The site on rubrerythrin poses a problem of mixed chemistry. Its helices expose valine, isoleucine and aromatic side chains among glutamates, lysines and amides, so a binder must cover the nonpolar patches without stranding the polar groups between them.

The target sequence is: MNTKFKECLLEVYHAEQAGEAIFELMLQNANNDKERFIFGSMLQLETEAKAIMRPTLVKLELPILENPISREQGIKVGEVFREMPFNELIENIYTSVKNIYLPQYAELETLITEDEKECFELAKFMGDHERALLEASDNIIKENEAFMEPVTEMLRFPIPLKK

The starting minibinder, of 93 residues, is: FKEFGKKLAALTVEELIEYYEENKDEFTPRELFFIAVHIAHRLNSTYVRLKMTSDSEDYEDYARQIEMLQELSDKVKDLYYKKKREEERRERQ

Modelled complex:
């Protein structure tokens, strides 16, 4: 097994912990049902993605203890987000995913071949969920109908819409 | 922000600190927030490398990088709020 893949996989796992902290704070500070649905769905996707990784981390004998530094940094970022107007907040999610996080998740996909099917499919899922966050953010900015479909279609446990 | 992200990623931690200090008066609040997110991302990766290395020199280097990045994160966050408040005052006038 490629050492570089294992390292990147663990980096991605800890990045999910930071994402959870960020979206938890945004959900806590949501002002209306639309925002609660958006941030609740994004949080749910981060949590499900993190959970989906664990069988592979166990199989590869990688450490799965939660990283307090990653969560602490997510809280720091989330604290800044809570003071932004909603549109500015979503634009910053879009630019952060596009230019900082997605490149890392996409790199994970390049470090594994189809011959290692379980790891390959996990890496593809991790990249796809970041692309879903990017597409949803873009939809929100453009005020498209069904803006959260890219995220909600990936959820095992979707957040219910209110009436 | 694609090119800005590539620039930040190419810098060592020491170079990132120098770059920040030399240019901090010119960064917009949005650029400062992007730097803050970059630092958060970098702390995450550096922590993983710290935990995975068996080389004592690399371990000490990663630990030092974490400390420097945490300090820079606090500075960037403080400057973000300062510039955001200044921006809001100008808009009210």
């Amino acid at each position: 097994m490629n050492t570089k893949f294992k390292e990147c996989l663990l980096e991605v796992y800890h990045a999910e912990q930071a994402g959870e902290a960020i979206f938890e704070l945004m959900l806590q500070n949501a002002n209306n049902d639309k925002e609660r649905f958006i941030f609740g769905s994004m949080l749910q996707l981060e949590t499900e993605a993190k959970a989906i990784m664990r069988p592979t981390l166990v199989k590869l004998e990688l450490p799965i203890l939660e990283n307090p530094i990653s969560r602490e940094q997510g809280i720091k970022v989330g604290e800044v987000f809570r003071e932004m107007p909603f549109n500015e907040l979503i634009e910053n999610i879009y630019t952060s995913v596009k230019n900082i996080y997605l490149p890392q998740y996409a790199e994970l996909e390049t470090l594994i071949t189809e011959d290692e099917k379980e790891c390959f499919e996990l890496a593809k899922f991790m990249g796809d969920h970041e692309r879903a966050l990017l597409e949803a953010s873009d939809n929100i900015i453009k005020e498209n109908e069904a803006f959260m479909e890219p995220v909600t279609e990936m959820l095992r446990f979707p957040i219910p819409l209110k009436k | 922000f694609k090119e800005f992200g590539k620039k930040l990623a190419a810098l060592t931690v020491e170079e990132l600190i120098e770059y920040y200090e030399e240019n901090k008066d010119e960064f917009t609040p949005r650029e400062l927030f992007f730097i803050a997110v970059h630092i958060a991302h970098r702390l995450n990766s550096t922590y993983v490398r710290l935990k995975m290395t068996s080389d004592s020199e690399d371990y000490e280097d990663y630990a030092r990088q974490i400390e420097m990045l945490q300090e820079l994160s606090d500075k960037v966050k403080d400057l973000y709020y300062k510039k955001k408040r200044e921006e809001e005052r100008r808009e009210r006038q």

All structures and binding effects here are computed rather than measured, and may be mistaken. The binder meets the target mainly through its helices 3 and 4. Each round makes substitutions in the template, the best binder so far, and is judged against it.

## Round 1: F34H and Y81K

The variant carrying F34H and Y81K has lower predicted affinity than the template. On helix 3, F34 lies against target N99 and I100, whereas the more polar histidine only grazes I100. On helix 4, lysine keeps the tyrosine's contact with target E83 but gives up V80. Reduced nonpolar cover at either position could explain the loss.

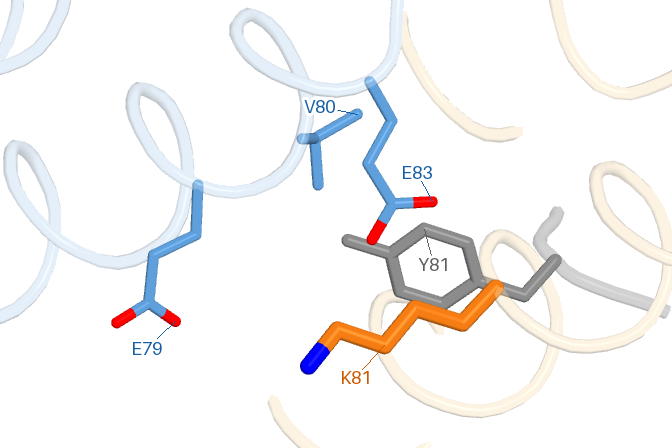
Binder Y81K, with the old side chain in gray, the new one in orange, and target E79, V80 and E83 in blue. Here and below, any dashes link polar atoms that lie close in one sampled model; some don't hold up in repeat predictions, and the text doesn't count them.

## Round 2: H41L and Y81M

In this binder, H41L with Y81M reduces predicted binding. Leucine on helix 3 still touches target I100, Y101 and Q104, but cannot form the histidine's hydrogen bond to Q104. Methionine retains target V80 and E83, while binder N44 loses its hydrogen bond to the target's E11 backbone. The contacts do not single out a cause.

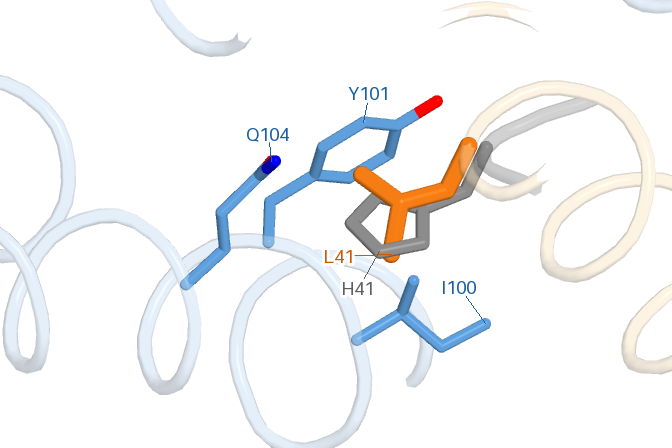
Binder H41L with target I100, Y101 and Q104.

## Round 3: Y47Q and K84R

Where Y47Q and K84R are made, modelled affinity is roughly preserved. Glutamine on helix 3 keeps target I69 but lets go of N67, and arginine on helix 4 inherits the lysine's salt bridge to target E88. Binder N44 again loses its bond to target E11, here without evident cost. The template stands.

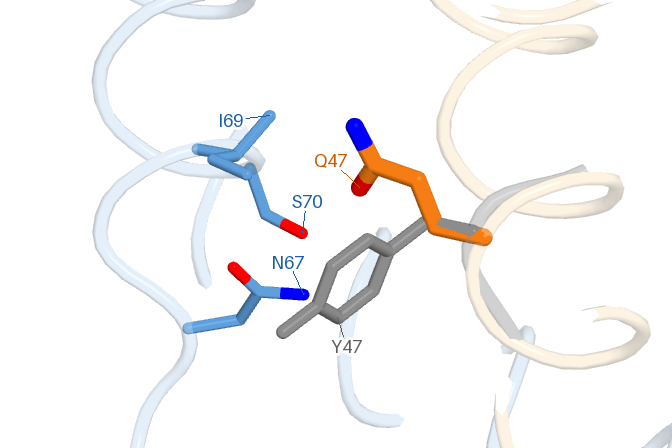
Binder Y47Q with target N67, I69 and S70.

## Round 4: K2A and Y80D

With K2A and Y80D, computed affinity decreases relative to the template. Position 2, on helix 1, loses a backbone hydrogen bond with target N99. On helix 4, aspartate still touches target V80, but sets a charge against a nonpolar group where a ring had been, plausibly a poor exchange. The salt bridge from binder K84 to target E88 also disappears.

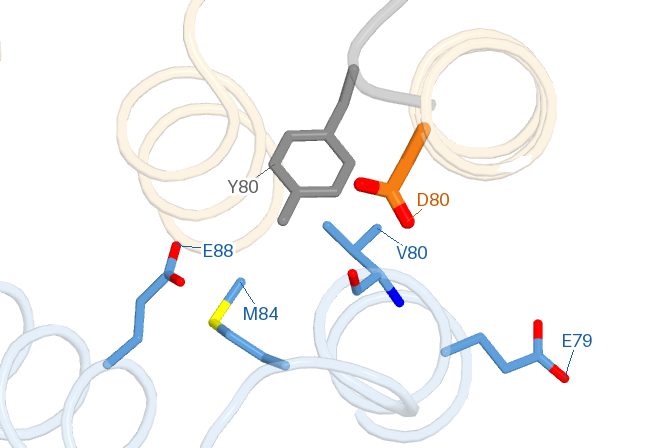
Binder Y80D with target E79, V80, M84 and E88.

## Round 5: R49L and D74E

Together, R49L and D74E sharply reduce predicted binding. Salt bridges from R49 on helix 3 to target E11, and from D74 on helix 4 to target K76, both vanish, and neither replacement finds a steady partner. The binder shifts, and its N44 leaves target E11 and H14. Keeping a charge, as glutamate does, need not keep its pairing.

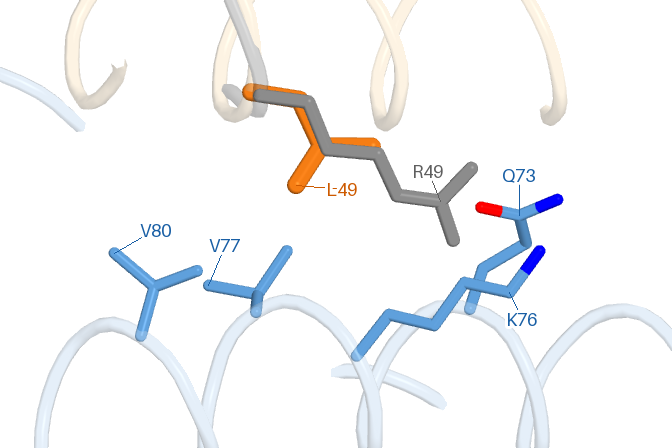
Binder R49L, with the old binder laid onto the new pose and target Q73, K76, V77 and V80 drawn.

## Round 6: N44W and M52K

Where N44W and M52K are made on helix 3, expected affinity falls steeply. In the template, N44 hydrogen-bonds to target S70 and the E11 backbone, while M52 rests on target E7 and L10. The variant cannot be placed reliably, so its contacts are unknown. Tryptophan may be too bulky for the asparagine's polar niche, although the lysine could contribute.

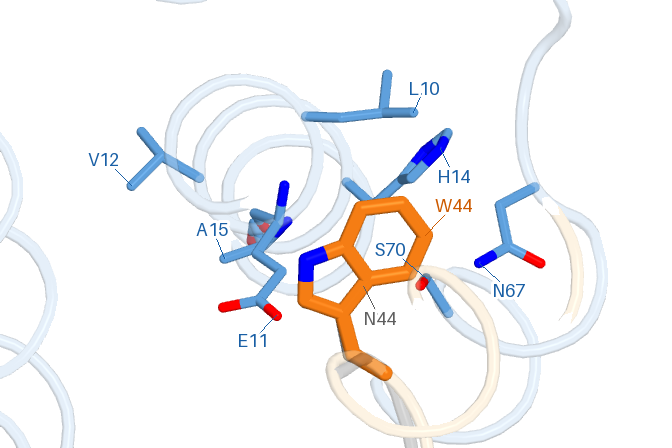
Binder N44W, laid onto the earlier design's pose, with target E11, H14, S70 and their neighbours.

## Round 7: K2Q and V48R

The K2Q and V48R variant has decreased predicted affinity. Glutamine preserves the backbone hydrogen bond with target N99. On helix 3, V48 sits against target L10, E11 and H14; arginine trades H14 for E7 and adds a salt bridge to E11. Binder N44, S45 and M52 all lose packing, suggesting that the long side chain disturbs its neighbours.

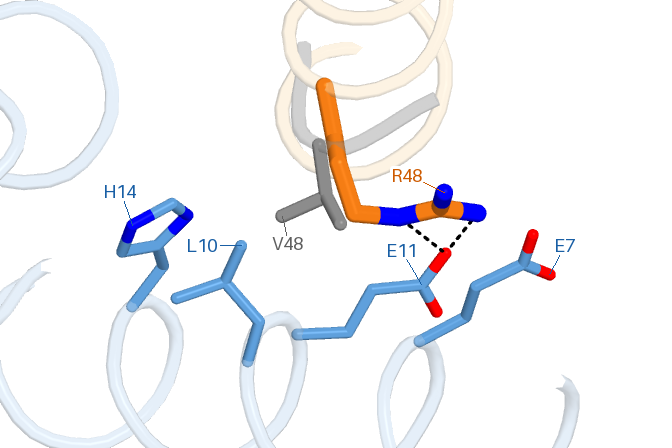
Binder V48R with target E7, L10, E11 and H14.

## Round 8: K77F and K84R

In this binder, K77F with K84R boosts predicted binding. On helix 4, phenylalanine gives up the lysine's salt bridge to target E79 but extends its packing from target V80 to K76 and V77. Arginine maintains the bridge to target E88. Added nonpolar burial is a likely explanation, though neither substitution is tested alone. Both enter the template.

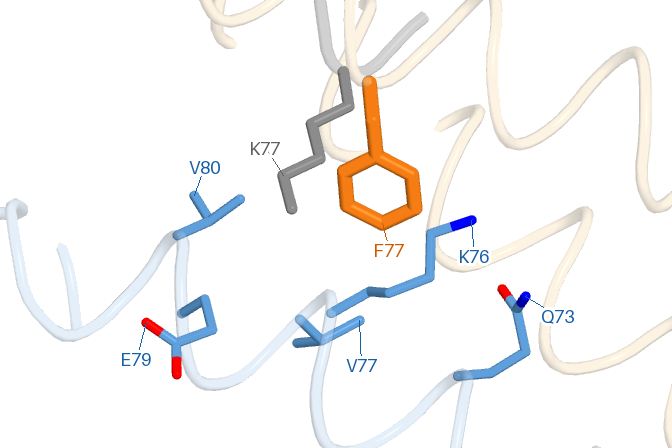
Binder K77F with target K76, V77, E79 and V80.

## Round 9: N44Q and V48N

Where N44Q and V48N are made, modelled affinity slips. The longer glutamine keeps the hydrogen bond to the target's E11 backbone but loses those to H14 and S70. Asparagine at 48 leaves target E7 and bonds to N67, while placing a polar amide against L10. Either the altered reach or the added polarity may be responsible.

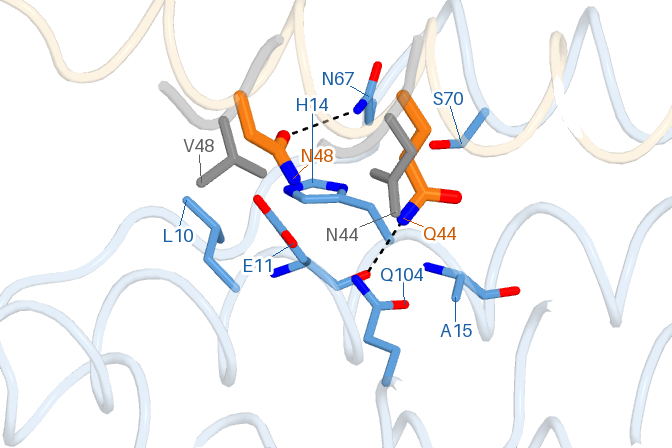
Binder N44Q and V48N with target L10, E11, H14, N67 and S70.

## Round 10: H41S and Y47G

The variant with H41S and Y47G roughly matches the template in computed affinity. Serine retains target Y101 but not I100 or Q104, and glycine abandons the tyrosine's contacts with target H14, N67 and I69. The contacts do not explain why so much can be shed so cheaply. Neither substitution is kept.

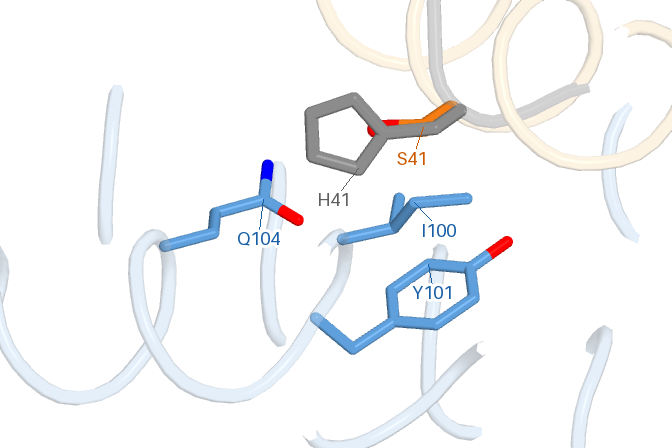
Binder H41S with target I100, Y101 and Q104.

## Round 11: R30H and M52D

Combining R30H with M52D reduces predicted binding. Position 30, on helix 3, switches its hydrogen bond from target T95 to N92. At 52, methionine's packing against target K6 and E7 gives way to a carboxylate close to that of E7, so repulsion is a reasonable suspect.

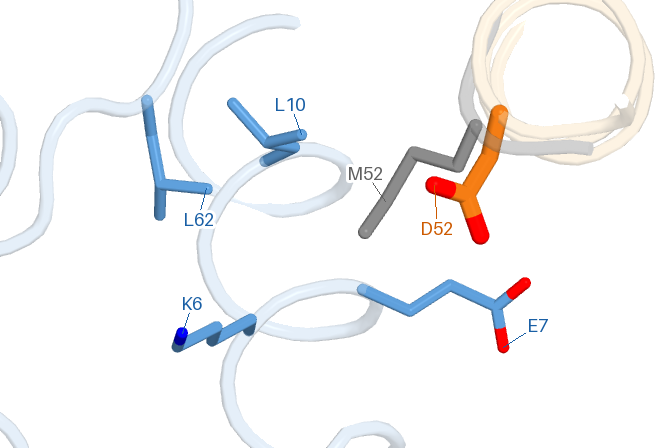
Binder M52D with target K6, E7, L10 and L62.

## Round 12: A40G and Y47E

Where A40G and Y47E are made on helix 3, predicted affinity climbs. Glycine largely relinquishes the alanine's contact with target Q73. Glutamate loses the tyrosine's contact with target H14, but stays against I69 and hydrogen-bonds to N67. Binder M52 now reaches target L62, while binder H41 loses its bond to Q104 and its contact with Y101. The new hydrogen bond or a resettled helix may account for the gain. Both substitutions are carried forward.

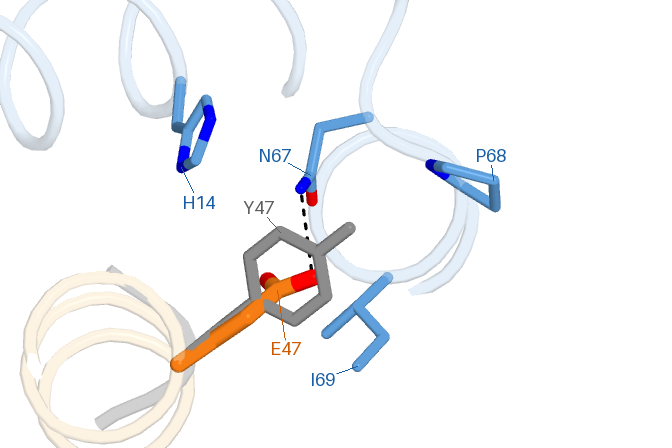
Binder Y47E with target H14, N67, P68 and I69.

## Round 13: F1N and L43I

With F1N and L43I, expected affinity is about level with the template, which is retained. In the terminal loop, asparagine loses the ring's contact with target T95 and merely brushes N99. On helix 3, isoleucine skims target I69 just as leucine does. Both positions appear peripheral.

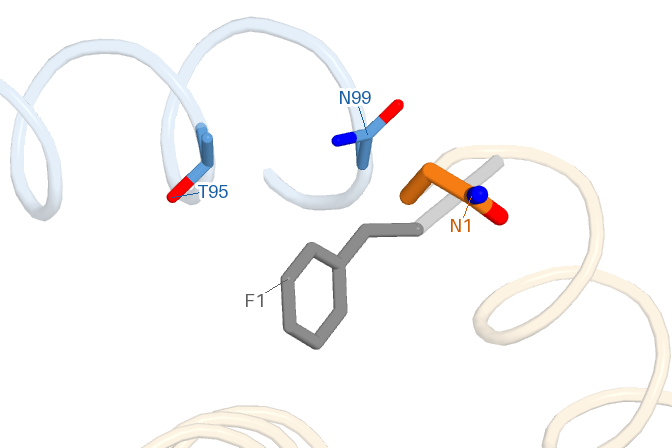
Binder F1N with target T95 and N99.

## Round 14: D74N and Y81F

D74N with Y81F does not appreciably alter predicted binding. Asparagine replaces the salt bridge to target K76 with a hydrogen bond. Phenylalanine still covers target V80 and also touches E83, suggesting that the tyrosine hydroxyl is dispensable. The template is unchanged.

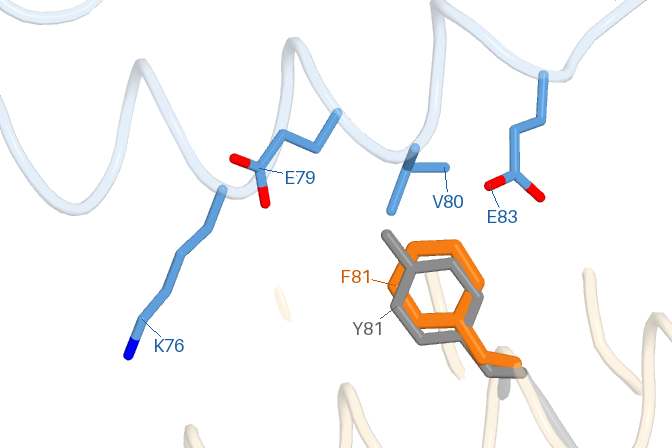
Binder Y81F with target K76, E79, V80 and E83.

## Round 15: F33L and D74R

Where F33L and D74R are made, computed affinity is essentially preserved, and neither is adopted. Leucine on helix 3 holds target V80, F81 and N92, losing the ring's contact with V77. Arginine finds no lasting partner, so the former salt bridge to target K76 seems unnecessary in this template.

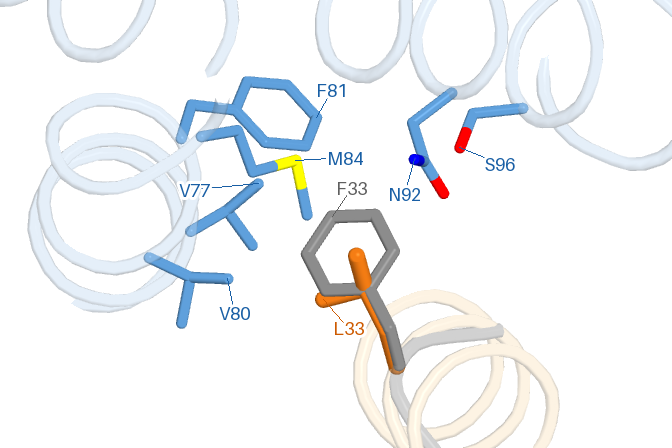
Binder F33L with target V77, V80, F81 and N92.

## Round 16: G5Q and R49K

The G5Q and R49K variant is comparable to the template in predicted affinity and is set aside. On helix 1, glutamine reaches target I100 where glycine had no steady contact, but binder F34 loses target N99 and I100, perhaps cancelling the benefit. Binder R49 by now only grazes target E7, as does lysine.

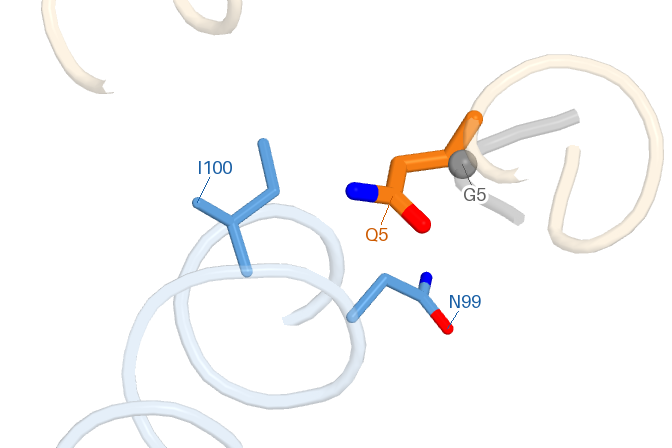
Binder G5Q with target N99 and I100.

## Round 17: F33L and H41S

Pairing F33L with H41S leaves modelled binding about the same, and the template stays. Leucine again loses target V77, which binder V37 now picks up, possibly compensating. Serine scarcely reaches target I100 and Q104, a further sign that the histidine's packing there contributes little.

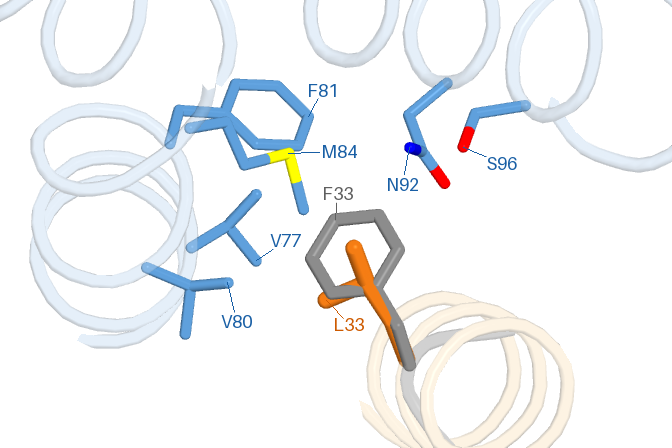
Binder F33L with target V77, V80, F81, M84, N92 and S96.

## Round 18: F33Y and V48A

Where F33Y and V48A are made, predicted affinity holds roughly steady. Tyrosine keeps the phenylalanine's partners, and alanine retains target L10 and E11 while leaving E7. Binder N44 rearranges, moving from target E11 toward A15. A smaller nonpolar group thus seems tolerable at 48, but neither substitution is kept.

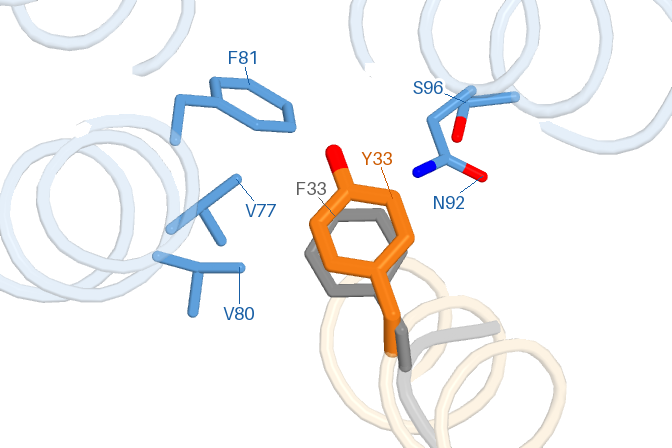
Binder F33Y with target V77, V80, F81 and N92.

## The resulting design

The best design overall is the template from round 12, which carries A40G, Y47E, K77F and K84R. It is predicted to bind better than the start, with a confidently modelled interface.

Its sequence is: FKEFGKKLAALTVEELIEYYEENKDEFTPRELFFIAVHIGHRLNSTEVRLKMTSDSEDYEDYARQIEMLQELSDKVFDLYYKKRREEERRERQ

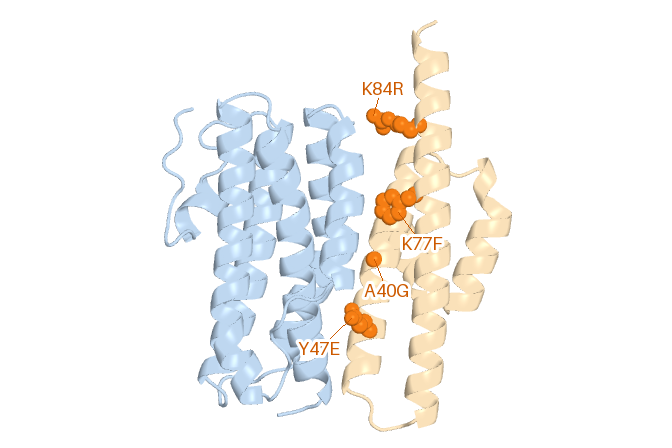
The final complex, with the target pale blue, the binder pale orange, and side chains that differ from the start as orange spheres.

## What this target asks of a binder

Because substitutions come in pairs, preferences at single positions are inferences. The predictions favor nonpolar cover around target V80, supplied by an aromatic residue or leucine at binder position 33 and rings at 77, 80 and 81. Binder F34 and V37 similarly cover target I100. Against the target helix running from K6 to H14, they favor asparagine at 44, a small nonpolar residue at 48 and methionine at 52. Glutamate at 47 suits target N67, in company with glycine at 40, and a positive charge at 84 pairs with target E88.

Binder positions 1, 43 and 74 tolerate some change, and 41 accepts serine. The predictions disfavor variants that enlarge 44, put arginine or asparagine at 48, charge 52, or swap the rings at 34, 80 and 81 for polar side chains. They also weigh against H41L with Y81M and, strongly, against R49L with D74E.